# Designing a minibinder for ZapC

The target is the cell division protein ZapC from Gammaproteobacteria: MLRPSERWYWTYCPTKDRLLLDISDDAQFCSPFAASQLISQPVQQALSMAEAEMFWAIDDSLQLLALPPTVRLEICLTALSSAFVLPQGHKSWYFQAYSEYSPKAFELVRLHGSNSQYALVVATEGQSSSCLLLGEVDTLAGKTLPRLHLLRLLNNRLLPLQQGAQYRQSA

The starting binder has 72 residues: DIDRILEKAIEIFDRLPGIDLRDNSGGELEIKVSPFDADDDDRYEVIFEYRDDDGFPARFVFIIRNPDAARR

Predicted starting complex, target first:
């Protein structure tokens, strides 16, 4: 199983205009993020202890939805990459509003556009959180967002997981 | 060169959890290889598209270096 290592390092690739994660001498994971989205463009920045801890915390959270290990790995690598992304303006009107809720980073949440979907909280700041969608969602604004789309939401758009939650149950 | 890249891609893929290429119950896998850049013949963009028997998707994009290029 691929697992975080201090021999992993981040590199921005101008040719592909993508943030990469070097996982071995011969292989780099290509994140979905381009320079226009990034806070900075790292040059051989080693994976930190905090990033390794983030990986495992997210992997543990994703097991609450009984996600297969390969699917969890994709989400984990994308989530680590998202830490390099510039803060976005929030899109809270895309989803229904609820009462106050303060999620912890690396927790799973529910959100409701026209359909329900799970999301992973990758960062929190004040009354908002950055979230990765764990599946496709139709927003209240008529826009459809893809799996692993990164967005910022006010915390009152998020709900905790229900008991017995499962990823595949969307109908 | 493509054969060497595919061998490396398979090594990476075998490290992915829950996937066994010799077991059809491991779902569907597609591997697509294309050049990294017109002016770079040492690297390849490799797309892994995976879906397990229950339909859970995973998609990875890797940049894979030709092992022979690393010896120059």
């Amino acid at each position: 199983m691929l697992r975080p290592s201090e021999r992993w390092y981040w590199t921005y690739c101008p040719t592909k205009d993508r943030l990469l994660l070097d996982i071995s001498d011969d292989a780099q994971f290509c994140s979905p993020f381009a320079a226009s989205q990034l806070i900075s463009q790292p040059v051989q920045q080693a994976l930190s202890m905090a990033e390794a801890e983030m990986f495992w915390a997210i992997d543990d959270s994703l097991q609450l939805l009984a996600l297969p290990p390969t699917v969890r790995l994709e989400i984990c690598l994308t989530a680590l990459s998202s830490a390099f992304v510039l803060p976005q303006g929030h899109k809270s009107w895309y989803f229904q509003a609820y009462s106050e809720y303060s999620p912890k980073a690396f927790e799973l949440v529910r959100l409701h556009g026209s359909n329900s979907q799970y999301a992973l909280v990758v960062a929190t700041e004040g009354q908002s959180s950055s979230c990765l969608l764990l599946g496709e969602v139709d927003t209240l604004a008529g826009k459809t967002l893809p799996r692993l789309h990164l967005l910022r939401l006010l915390n009152n758009r998020l709900l905790p997981l229900q008991q017995g939650a499962q990823y595949r149950q969307s109908a | 060169d493509i054969d060497r890249i595919l061998e490396k891609a398979i090594e990476i893929f075998d490290r992915l959890p829950g996937i066994d290429l010799r077991d059809n119950s491991g779902g569907e896998l597609e591997i697509k290889v294309s050049p990294f850049d017109a002016d770079d013949d040492d690297r390849y963009e490799v797309i892994f598209e995976y879906r397990d028997d229950d339909g859970f998707p995973a998609r990875f994009v890797f940049i894979i270096r030709n092992p022979d290029a690393a010896r120059r």

The site on ZapC includes a helical face around Thr70, Leu73 and Glu74, a stretch from Ile23 to Cys30, and loops bearing Leu2 and Lys16. The binder meets it mainly with its first helix and third strand. All structures here are computed, so read every effect on binding as a prediction, not a measurement. Mutations are always in the binder, and each design is built on and compared with the current lead, initially the starting sequence.

## The binder's third strand

What does F60Q do, given that binder Phe60 rests on the target's Thr70, Leu73 and Glu74? Predicted affinity falls sharply. Gln60 hydrogen-bonds to the Thr70 backbone and still touches Glu74, but loses Leu73. The new bond probably cannot repay the loss of a large nonpolar ring.

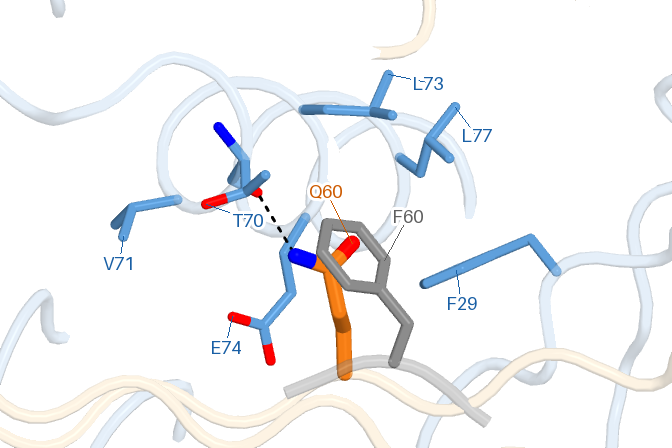
F60Q near target Thr70, Leu73 and Glu74, with the old side chain in gray, the new one in orange and target residues in blue. Each close-up shows one of several predicted models, with close polar atoms joined by dashes; the text counts only contacts that most of the models share.

How does D54Y+F62S fare, when binder Asp54 has no lasting target contact and Phe62 lies against the target's Ile23 and Phe29? This design is predicted to bind much worse. Tyr54 finds no steady partner, Ser62 only grazes target Gln28, and the binder shifts position. Lost hydrophobic packing at 62 is the likelier cause, though the two mutations are not separated.

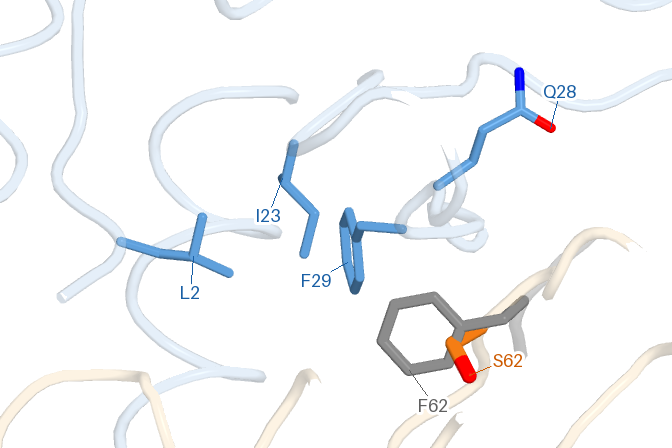
F62S beside target Ile23, Gln28 and Phe29.

What about R65N, where binder Arg65 touches target Asp26 and shares a backbone hydrogen bond with it? The modelled interaction gets weaker. Asn65 keeps both contacts and adds a hydrogen bond to the backbone of target Asp25. The contacts do not explain the drop, although a positive charge may be useful beside two aspartates.

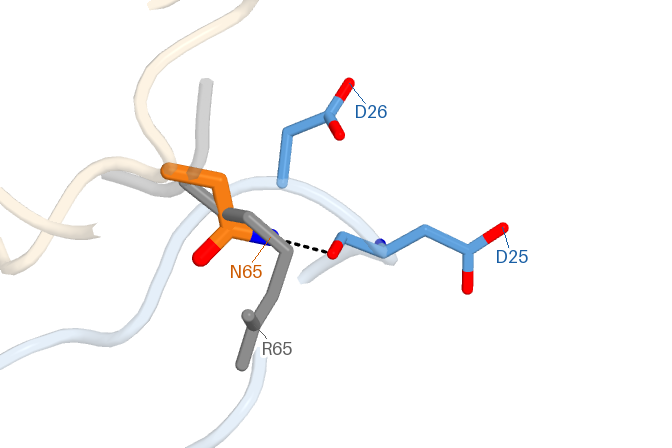
R65N with target Asp25 and Asp26.

## The binder's first helix

Does K8R matter, with binder Lys8 forming a salt bridge to target Asp26? Predicted affinity is about the same, and the lead stays. Arg8 makes the same bridge, so the two basic side chains appear interchangeable here.

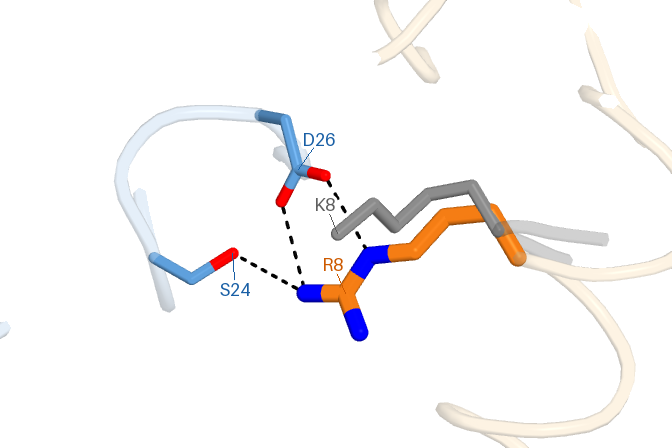
K8R near target Ser24 and Asp26.

What happens with P17G, when binder Pro17 touches the target's Met1, Pro69, Thr70 and Leu73 and its backbone hydrogen-bonds to Thr70? Predicted affinity rises, and this design becomes the current lead. Gly17 keeps only the hydrogen bond, but binder Phe13 now reaches Thr70, Leu16 reaches Leu73, and Phe62 reaches Gln28. Removing the rigid proline ring may let the neighboring residues settle against the target.

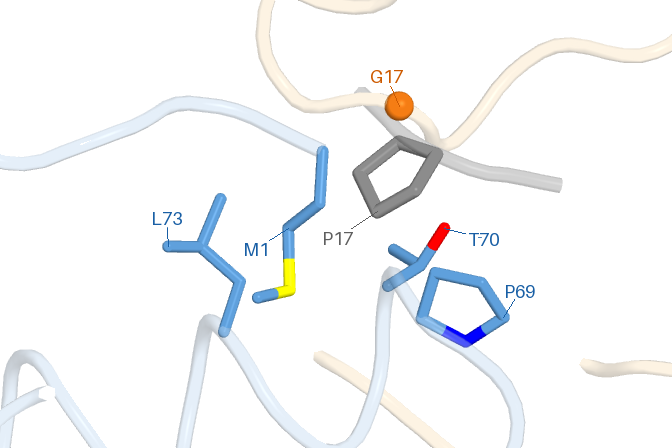
P17G among target Met1, Pro69, Thr70 and Leu73.

## Around the target's Thr70 and Asp26

What comes of A58S+F60L, where binder Ala58 sits against target Thr70, Val71 and Glu74, and Phe60 against Phe29, Thr70, Leu73 and Glu74? The design is predicted to bind worse. Ser58 trades alanine's packing for a hydrogen bond to Glu74. Leu60 keeps the other three partners but loses Thr70, as do binder Gly17 and Tyr50. A looser hold on Thr70 may be responsible, and either mutation could contribute.

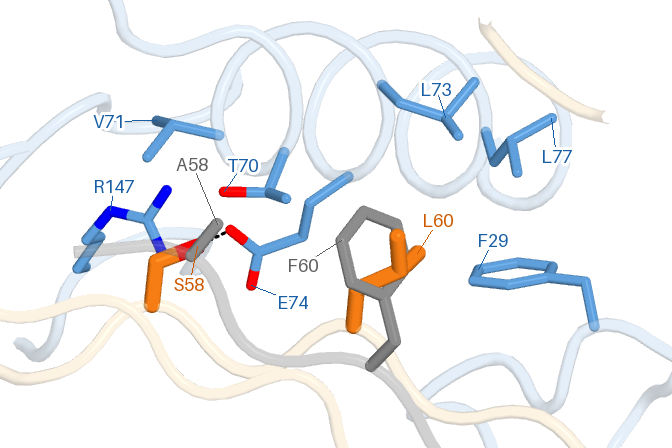
A58S+F60L near target Phe29, Thr70, Val71, Leu73 and Glu74.

And K8N+F13N, which replaces the binder lysine bridging to target Asp26 and the phenylalanine touching Thr70? The modelled interaction is essentially unchanged, so the lead stands. Asn8 only brushes Asp26 and Asn13 has no steady partner, while binder Phe60 picks up target Leu77. Both lost contacts seem dispensable, unless that gain masks their cost.

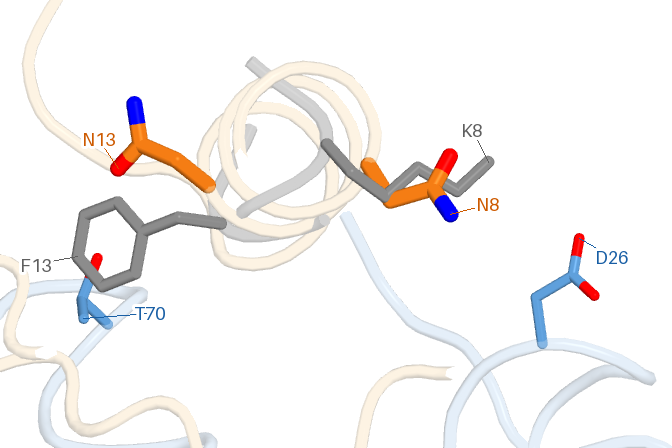
K8N+F13N with target Asp26 and Thr70.

Where does G17S+A58S land, given that the backbone of binder Gly17 hydrogen-bonds to target Thr70 and Ala58 contacts Thr70, Val71 and Glu74? It is predicted to bind better and becomes the current lead, carrying both serines forward. Ser17 makes only glancing contacts. Ser58 retains alanine's packing and hydrogen-bonds to Thr70, while binder Leu16 gains a backbone hydrogen bond with target Leu2 and Asp52 reaches Pro68. A small hydroxyl plausibly suits this spot, but Ser58 also appears in the less favorable A58S+F60L, and neither serine is tested alone.

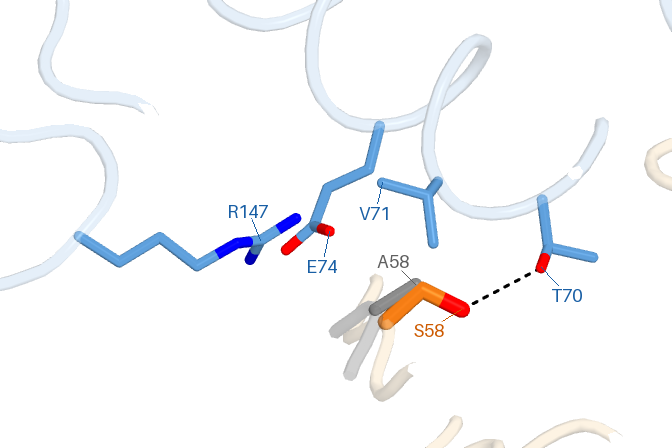
A58S near target Thr70, Val71 and Glu74.

## Around the target's Lys16

How does I12T+F36H compare, when binder Ile12 touches target Ala27, and Phe36 covers Cys13, Thr15 and Lys16 with a backbone hydrogen bond to Lys16? Predicted affinity falls. Thr12 still meets Ala27, but His36 keeps only the packing on Lys16, and binder Arg15 loses a salt bridge to target Asp26. The smaller, more polar ring may cover this patch less well, though Thr12 could share the cost.

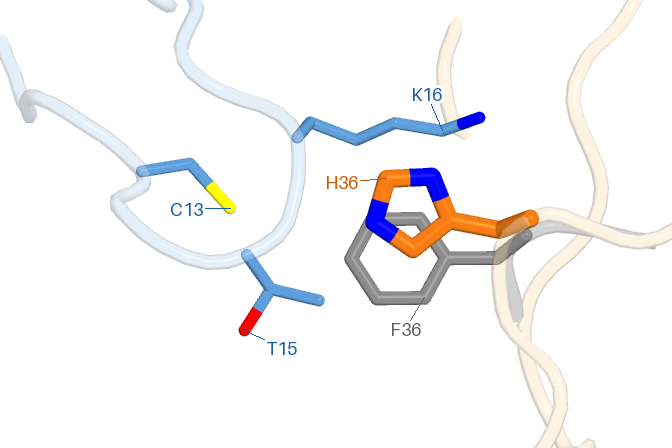
F36H beside target Cys13, Thr15 and Lys16.

What is the effect of E45D, where binder Glu45 both lies against target Lys16 and forms a salt bridge with it? The modelled interaction weakens. Asp45 preserves the bridge but not the packing, and binder Ile63 moves from target Lys16 to Leu20. Glutamate's extra carbon apparently matters along with its charge.

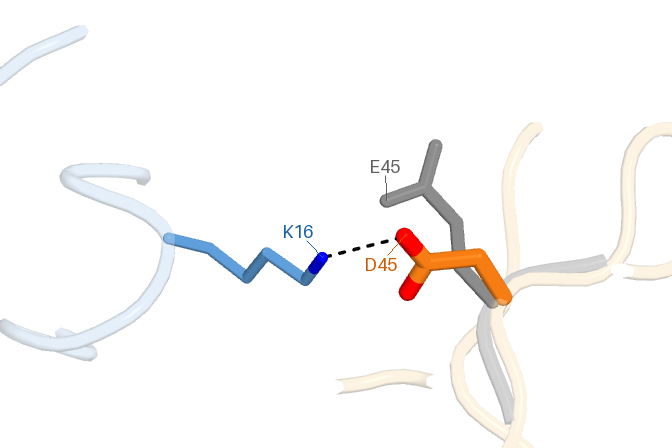
E45D with target Lys16.

## From the target's Leu2 to its helical face

What follows from L16Y+F62Y, given that binder Leu16 holds target Leu2 through packing and a backbone hydrogen bond, and Phe62 contacts Ile23, Gln28 and Phe29? Predicted affinity drops steeply. Tyr16 keeps its hold on Leu2, reaches Ile23 and hydrogen-bonds to target Ser24. However, Tyr62 loses Ile23, and binder Ile12 loses Ala27. Two enlarged side chains may crowd this region, but their separate effects are unknown.

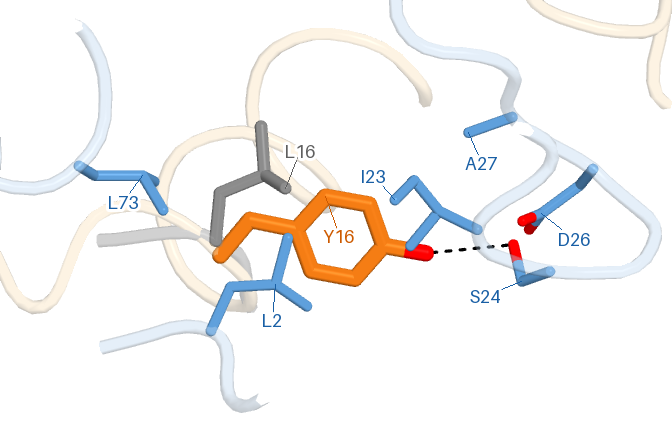
L16Y near target Leu2, Ile23, Ser24 and Ala27.

How does F60N turn out, with binder Phe60 now resting on target Leu73 and Glu74? It is predicted to bind far worse. Asn60 touches only Glu74. As with glutamine, a polar amide gives up Leu73, which suggests that this position needs hydrophobic bulk.

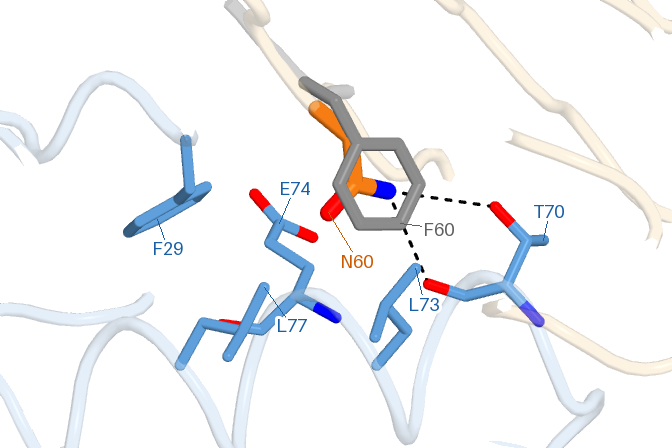
F60N near target Thr70, Leu73 and Glu74.

What does L16V+F56T do, where binder Leu16 is paired with target Leu2 and Phe56 leans on Pro68 and Tyr167? The modelled interaction gets much weaker. Val16 touches Leu2 and Ile23, but the backbone bond to Leu2 passes to binder Ser17. Thr56 loses both partners and merely skims target Ala171. The missing ring, a changed fit of the helix, or both could account for the result.

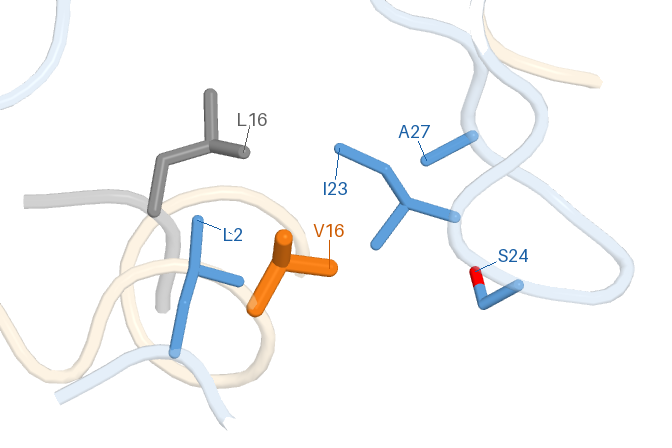
L16V near target Leu2 and Ile23, with the old binder overlaid on the new pose.

What of I19F, in a binder loop where Ile19 makes only slight contact with target Thr70? Predicted affinity falls. Phe19 has no steady target contact, although binder Leu16 regains Leu73. The contacts offer no clear explanation.

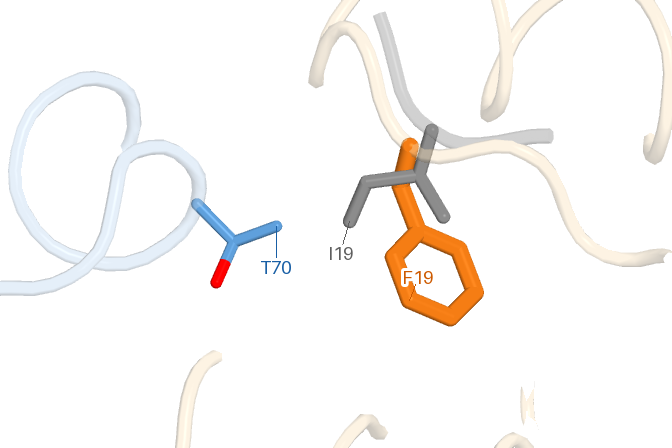
I19F with target Thr70.

How does P57I+F62Y perform, when binder Pro57 only skirts target Val71, Glu74 and Arg147, and Phe62 meets Ile23, Gln28 and Phe29? The design is predicted to bind much worse. Ile57 grazes Arg147, and Tyr62 keeps only Phe29. Both designs with Tyr62 lose its Ile23 contact, hinting that the hydroxyl fits poorly, but each carries a second mutation.

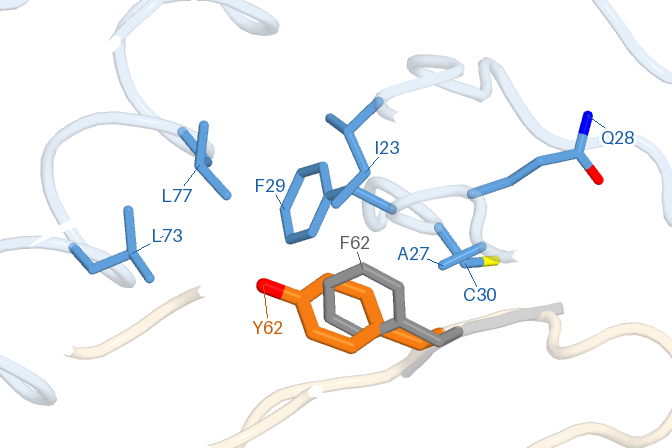
F62Y near target Ile23, Gln28 and Phe29.

## What ZapC wants from a binder

The best design carries P17S+A58S relative to the start and is predicted to bind better, with a confidently modelled interface: DIDRILEKAIEIFDRLSGIDLRDNSGGELEIKVSPFDADDDDRYEVIFEYRDDDGFPSRFVFIIRNPDAARR

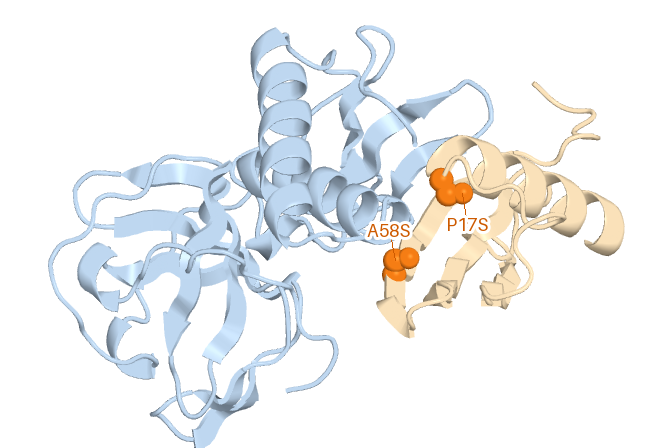
The final complex, with ZapC in pale blue, the binder in pale orange and the side chains that differ from the start as orange spheres.

The predictions favor a third strand whose Val61, Ile63 and Arg65 pair their backbones with the target's Cys30, Gln28 and Asp26. Along that strand, they favor binder Phe60 against target Leu73 and, less certainly, Phe62 against Ile23 and Phe29, and Phe56 against Pro68 and Tyr167. Arginine is preferred to asparagine at 65.

Near target Thr70, the models favor small residues at binder positions 17 and 58, with two serines the best pairing tried. Target Lys16 appears to suit the full length of binder Glu45, probably helped by Phe36, and target Leu2 pairs with binder Leu16. Binder positions 8 and 13 look tolerant.

The clearest thing to avoid is a polar amide at binder position 60. The predictions also disfavor proline at 17, phenylalanine at 19, aspartate at 45 and, on evidence from paired mutations only, serine or tyrosine at 62. An added hydrogen bond seems unlikely to make up for lost hydrophobic packing.